Designing a minibinder for a protein repair methyltransferase

This site poses two chemical problems at once. Its strands offer backbone groups that need well-aligned hydrogen-bond partners, while its strands and helices present greasy side chains that need shelter from water. The target is protein-L-isoaspartate O-methyltransferase from Micromonospora, possibly just one domain of it, and the binder has 93 residues. Every complex here is a computed model, and every outcome is a prediction rather than a measurement.

Target sequence: MAGSALDTLPADDASARLVDQLLADQWITSPAVRAAFRGVPRHLFAADGISLDVAYTNDVIITRRGPDGRATSSISAPWLQAYMLEQAGLRPGARVLEVGSGGYNAALIADIFGPGGTVTTVDIDAAVIDRARTTLDRAGYRQVTSRMVYAVMRRR

Starting binder: EERPLPKAISLDFHLDPEDGGRYAAAPYVDEETNLLKLKVVRIPNARELLQPERLEVEGEIELSLPIDDPDELIVFVRGPQDISPEQFRRELA

The two are predicted to dock like this:
Amino acid sequence: MAGSALDTLPADDASARLVDQLLADQWITSPAVRAAFRGVPRHLFAADGISLDVAYTNDVIITRRGPDGRATSSISAPWLQAYMLEQAGLRPGARVLEVGSGGYNAALIADIFGPGGTVTTVDIDAAVIDRARTTLDRAGYRQVTSRMVYAVMRRR
Amino acid sequence: EERPLPKAISLDFHLDPEDGGRYAAAPYVDEETNLLKLKVVRIPNARELLQPERLEVEGEIELSLPIDDPDELIVFVRGPQDISPEQFRRELA
């Protein structure tokens, strides 16, 4: 389905209702964080074809599952993302590195910074990074850098 | 040897899908390799997520990600999937 003005009206309403909830519960307290949640299209970062009601629920979205049904990738709940963004002390021009986000939180941070800040998002899962790059470009956040990294874990 | 980052927002994540444990990361830069590393700790509750240096380290993850200039770098690690907002607030108090 092509993105027409008619196709985006329900998403704008769903976004507004979520943001009103986050404000009422005091998870969002600053204008910049409010504007980021209003501007970044959360539904595009979830699964293709996700319903807007699910995408804009104040809860986690599972975006990948392994063969045993366990979640292997997710988008954090909006209340938690709001908390983290408010606590981070983000200022224009700051440099942010994000581990394992799938792109949505990186877009929120980039929106808060405007054109002067830098955000890099990394993941060990190539499929996650590939989708994040595509979605960030579609959503207008080409300035976010995405990288696949390798990880070595050493137990004590 | 390690360069603690000035700001890290570090919440739990799953490192092993067959292990139901909750883990958190405390990111730092290894001064000898300039690679980003995560000290991995097992988290019994959300309060300890904010003070990961007090937890017993279970291991380390080394990422293939050189960090040339760690000053003013803010690091986000993905948050927990299974805690309610009410529980999170209680445990932060």

At the start, binder residues 58 to 64 run alongside target residues 150 to 156, while binder I74 and F76 pair with the target strand spanning R95 to V99. The binder's last helix rests against the target's W27, W79, L80 and Y83. Each variant is made from, and compared with, the best design so far.

Variant 1. The mutations are P to D at position 17 and E to Y at position 60, and the result ranks worse. Binder P17, in a loop, had a backbone hydrogen bond to target R70, and strand residue E60 paired with the backbone of target R154. The variant has no reliable modeled pose, so neither change can be singled out.

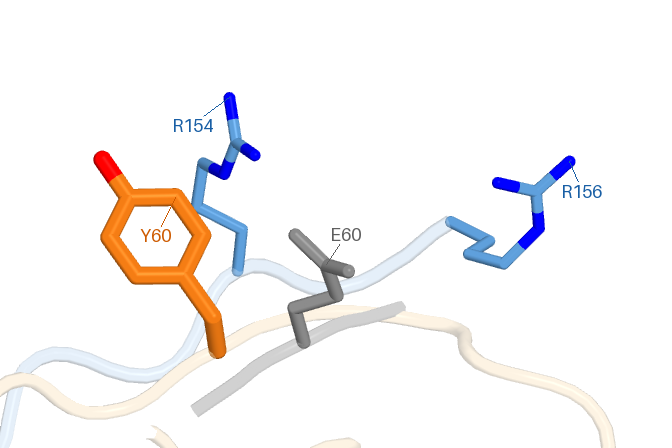
E to Y at binder position 60 near target R154 and R156, with the old side chain gray, the new one orange and target residues blue. The close-ups each come from a single predicted structure, whose polar contacts are dashed; the text counts only contacts that most of the models share.

Variant 2. Changing I to L at position 61 and L to R at position 63 gives a poorer predicted binder. These strand residues packed against target M153 and A151, respectively, and the complex now becomes uncertain. A charge in that nonpolar setting is a plausible cause, though the reshaped side chain at 61 may also matter.

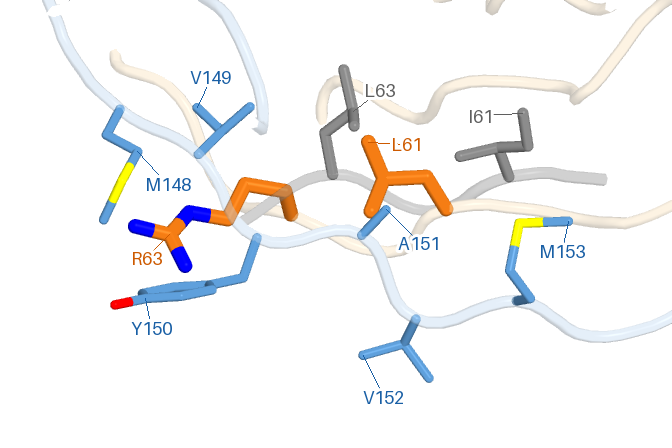
I to L at position 61 and L to R at position 63, beside target M148 through M153.

Variant 3. With P to A at position 6 and A to N at position 26, the design ranks far better and becomes the best design so far. Neither the loop position 6 nor the strand position 26 touches the target consistently, before or after. Elsewhere, binder K7 gains a hydrogen bond to the backbone of target A88, and binder R78 engages target E98 and G100. The effect is probably indirect, perhaps through the binder's own shape.

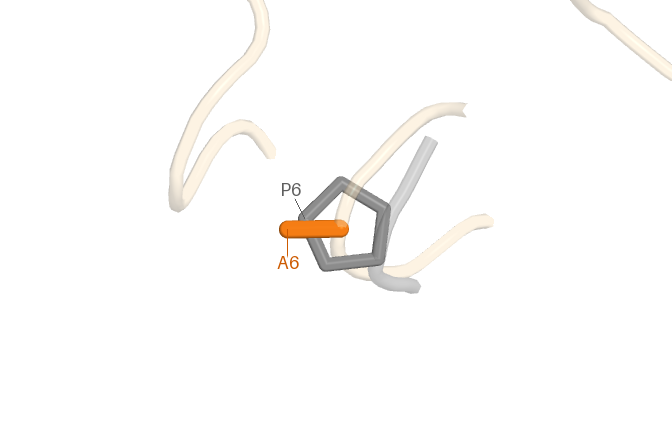
P to A at position 6, with no target residue near enough to draw.

Variant 4. Here L to H at position 38 joins V to E at position 57, and the ranking is far worse. Binder L38, on a strand, grazed target V99, while loop residue V57 lay against target R156. Glutamate might seem a natural partner for that arginine, but no dependable pose emerges to show such a pairing.

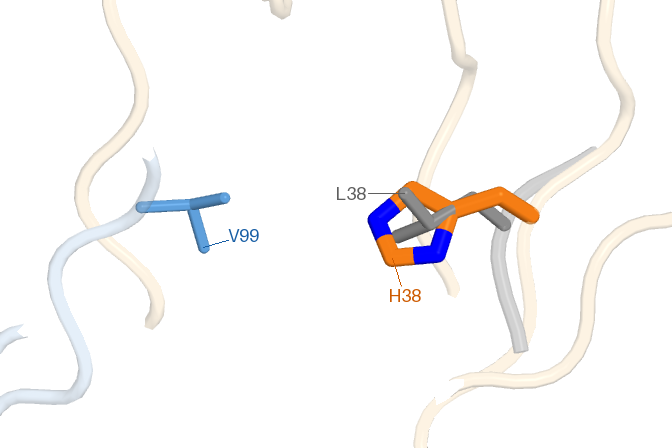
L to H at position 38, near target V99.

Variant 5. A lone mutation, F to L at position 76, ranks worse. This binder strand residue reached target M84, L85, A88, V96, E98 and I109, and its backbone paired with target L97 and V99. Leucine keeps only a faint touch on V99. The larger ring seems better suited to this mostly nonpolar hollow between helices and strand.

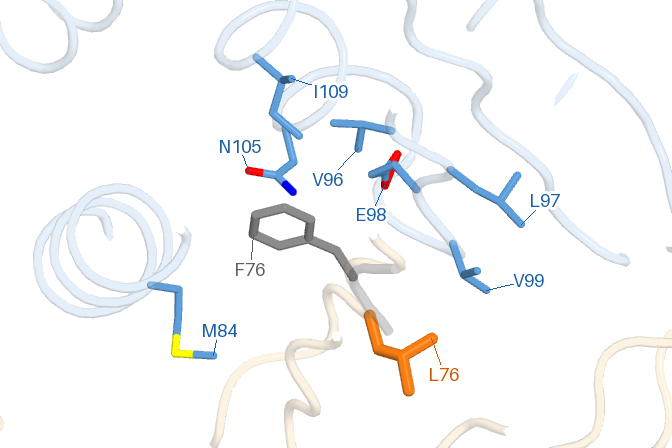
F to L at position 76, among target M84, V96, L97, E98, V99, N105 and I109.

Variant 6. Combining L to V at position 36 with V to F at position 75 makes a poorer predicted binder. Both sit on binder strands. Position 36 loses its light contact with target V99, while F75 extends its packing from target L97 to V99 as well. Binder R78 and Q81 lose hydrogen bonds to target S76, so the added packing may come at a price nearby.

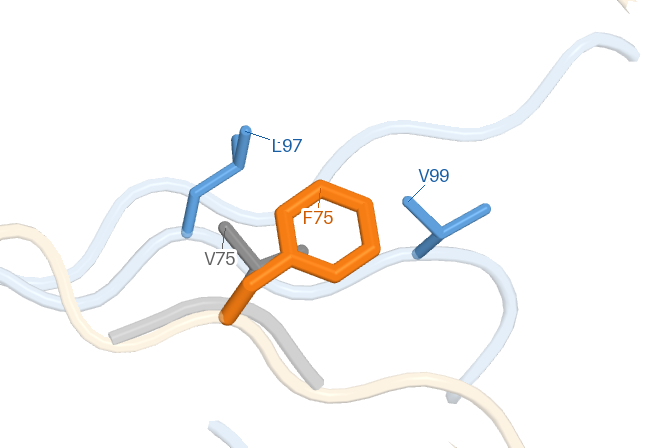
V to F at position 75, beside target L97 and V99.

Variant 7. After I to Q at position 83, the design ranks far worse. Isoleucine in this binder loop packed against target W79, which glutamine only brushes. Binder L11 also loses its hold on target L80 and M84. A polar amide may be a poor substitute in this greasy neighborhood.

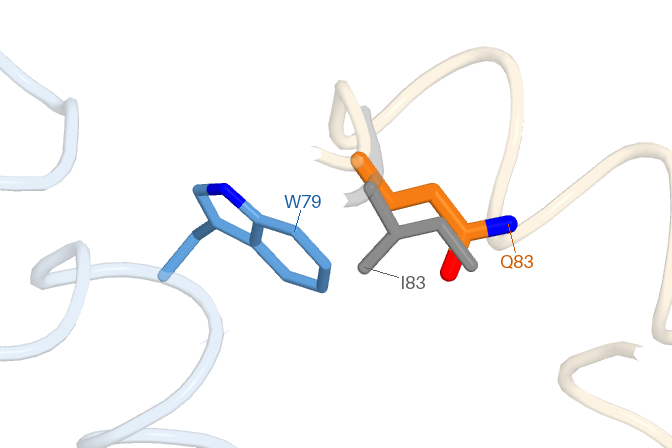
I to Q at position 83, next to target W79.

Variant 8. Two trims, I to V at position 9 and I to V at position 74, leave the design ranking worse. On the binder's first strand, position 9 loses its packing against target M84 and A88. V74 keeps the backbone pairing with target R95 and L97 and adds contact with target L90. That makes position 9 the likelier culprit, though it is not tested alone.

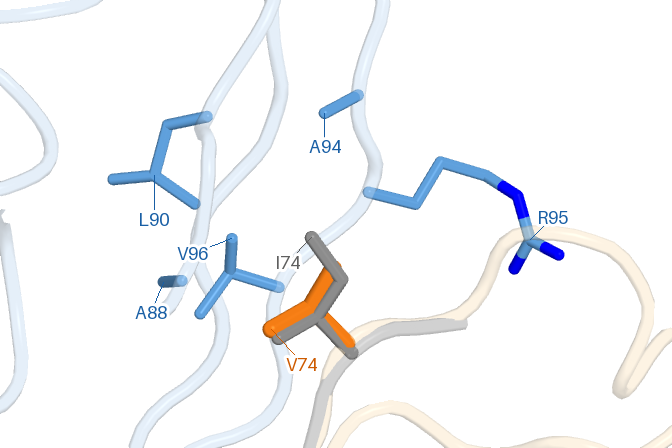
I to V at position 74, with target A88, L90, A94, R95 and V96.

Variant 9. Pairing I to S at position 67 with L to P at position 73 yields a far poorer predicted binder. Binder loop residue I67 lightly touched target L97, and strand residue L73 packed on target R95 and V96. No trustworthy pose remains. Proline lacks a backbone NH and fits strands badly, so it may disturb the pairing next door.

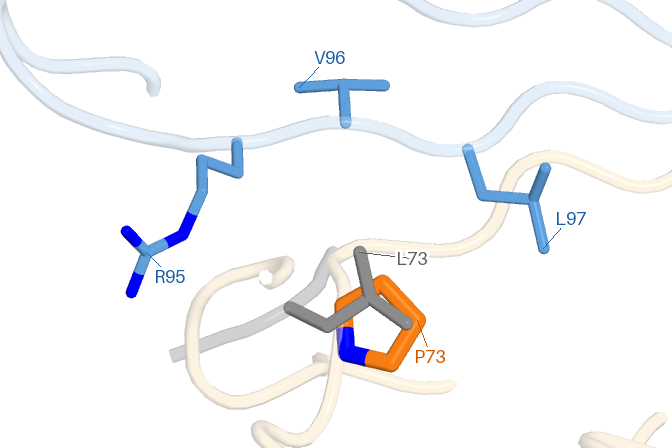
L to P at position 73, beside target R95, V96 and L97.

Variant 10. The mutations I to L at position 9 and L to A at position 73 rank far worse together. Binder L9 still packs on target M84 and A88, but A73 loses target V96 and scarcely reaches R95. The lost bulk at 73 may explain the drop, which comes despite a new salt bridge from binder D16 to target R155.

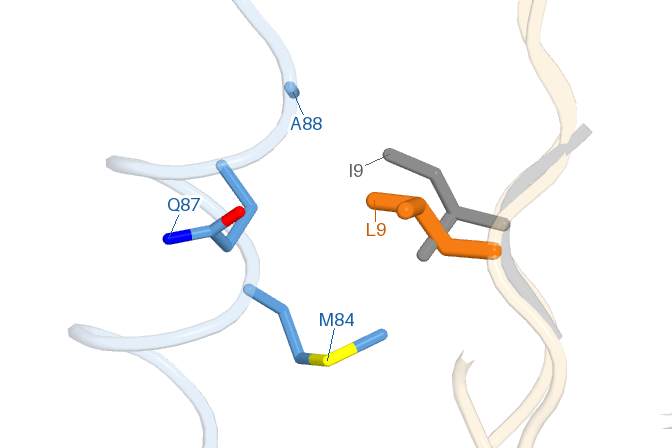
I to L at position 9, near target M84, Q87 and A88.

Variant 11. On its own, L to E at position 63 ranks far worse. The binder's leucine nestled against target V99 and A151, and with glutamate the pose cannot be modeled with confidence. Burying a charge is costly, and together with variant 2 this suggests that neither sign is welcome here.

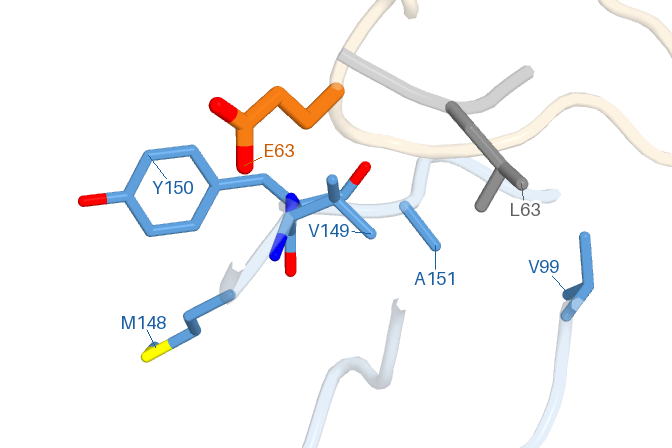
L to E at position 63, with the variant laid onto the earlier design's pose beside target V99 and M148 through A151.

Variant 12. Changing R to Q at position 89 makes a far poorer predicted binder. From the binder's last helix, arginine hydrogen-bonded to the backbone of target D25 and lay against target W27. The variant has no settled pose. Shorter and uncharged, glutamine probably cannot do both jobs.

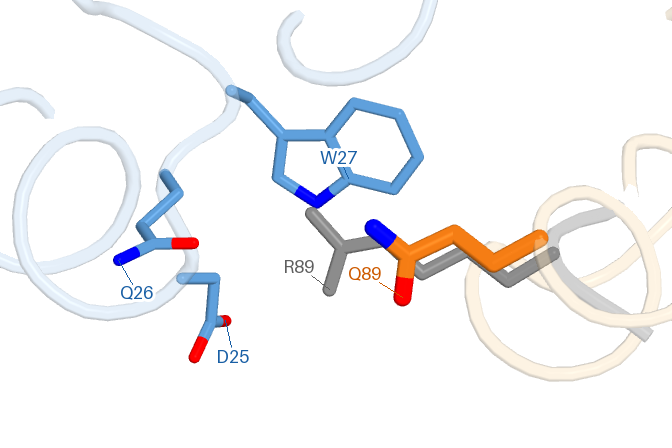
R to Q at position 89, near target D25, Q26 and W27.

Variant 13. With L to P at position 36 and F to I at position 76, the ranking is far worse. Binder L36 skimmed target L97 and V99, and F76 filled the hollow beside target V96 and I109. The model now gives no clear placement. A proline within a strand and the loss of the ring could each be responsible.

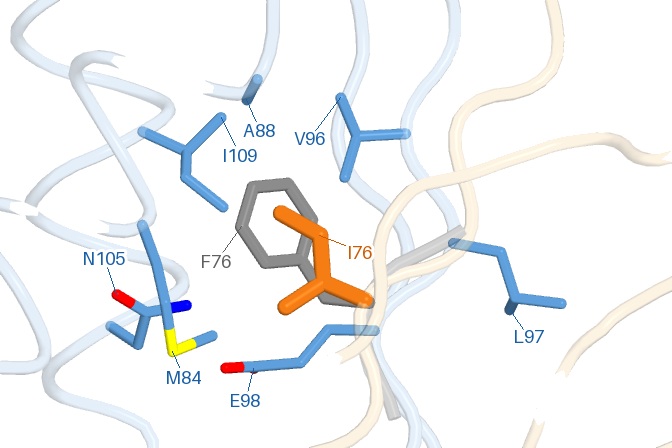
F to I at position 76, among target M84, A88, V96, L97, E98, N105 and I109.

Variant 14. This time F to L at position 76 comes with I to V at position 83, and the pair ranks far worse. Binder L76 keeps its backbone pairing and packs on target V96 and I109, but misses M84, L85, A88 and E98. Binder V83 hardly reaches target W79. The drop exceeds that of variant 5, suggesting that valine adds a cost.

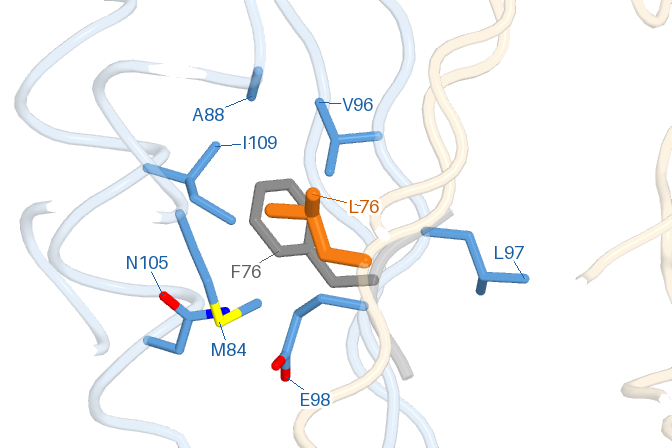
F to L at position 76, with target M84, A88, V96, L97, E98, N105 and I109.

Variant 15. The single mutation L to R at position 15 gives a better predicted binder, which becomes the best design so far. Neither side chain at this strand position has a lasting contact in these models. Binder R78 gains packing on target G100 and binder Q81 bonds to the backbone of target A77, while binder F76 loses target M84. These shifts do not clearly explain the gain.

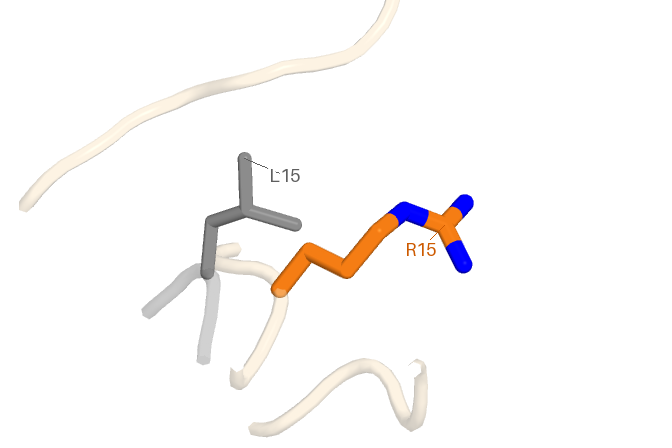
L to R at position 15, with no target residue close enough to show.

Variant 16. Swapping F to W at position 88 ranks worse. The phenylalanine, on the binder's last helix, fitted among target W27, W79, L80 and Y83. Tryptophan keeps the aromatic neighbors but loses L80, and the bond from binder Q81 to target A77 disappears. The bigger ring may fit less snugly.

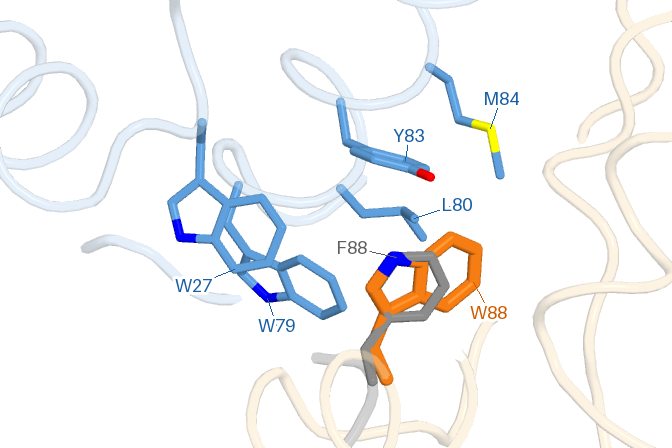
F to W at position 88, among target W27, W79, L80, Y83 and M84.

Variant 17. With A to S at position 25 and I to M at position 83, the design ranks better, and both mutations are kept. Binder strand position 25 makes no consistent target contact either way, and M83 touches target W79 only lightly. Binder F13 gains packing on target L80, while binder Q81 loses target S76 and A77. Glutamine and valine also loosened the W79 contact, so that contact cannot explain the differing outcomes, and neither mutation can take sole credit.

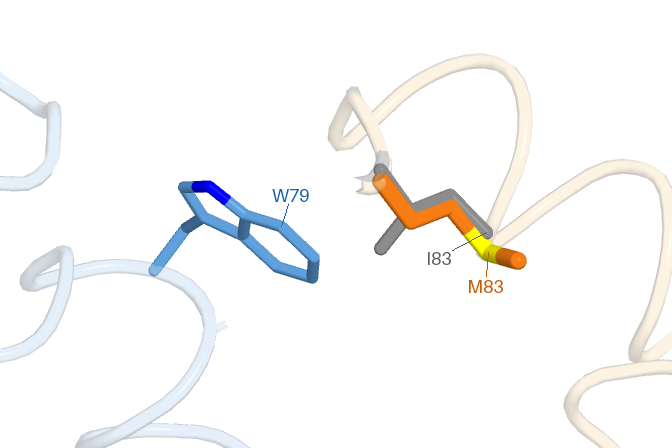
I to M at position 83, beside target W79.

Variant 17 is the best design overall, a far better predicted binder than the start, with a confidently modeled interface. It carries P to A at position 6, L to R at position 15, A to S at position 25, A to N at position 26 and I to M at position 83.

Final binder: EERPLAKAISLDFHRDPEDGGRYASNPYVDEETNLLKLKVVRIPNARELLQPERLEVEGEIELSLPIDDPDELIVFVRGPQDMSPEQFRRELA

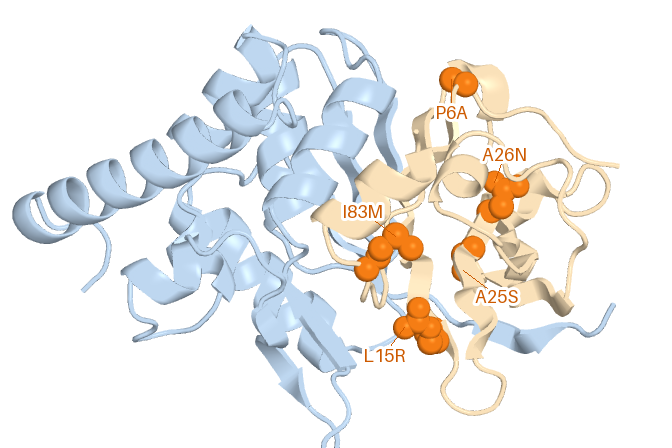
The final complex, with the target pale blue, the binder pale orange and the side chains that differ from the start as orange spheres.

The predictions favor a binder that pairs its backbone with the target in two places: binder positions 60, 62 and 64 with target R154, V152 and Y150, and binder positions 74, 76 and 78 with target R95, L97 and V99. Among the binder's side chains, they favor phenylalanine at 76 for the hollow by target V96 and I109, leucine at 63 against target V99 and A151, phenylalanine at 88 in the target's aromatic cluster, and arginine at 89 reaching target D25 and W27. Sizable nonpolar residues also seem preferred at 9, 73 and 83, though much of that evidence comes from paired mutations.

The models argue against a charge at 63, a smaller side chain at 76, a larger ring at 88, glutamine at 83 or 89 and, less certainly, proline in the strands. The predicted gains all involve positions with little or no target contact, so the approach they favor is to preserve the central contacts and explore around them.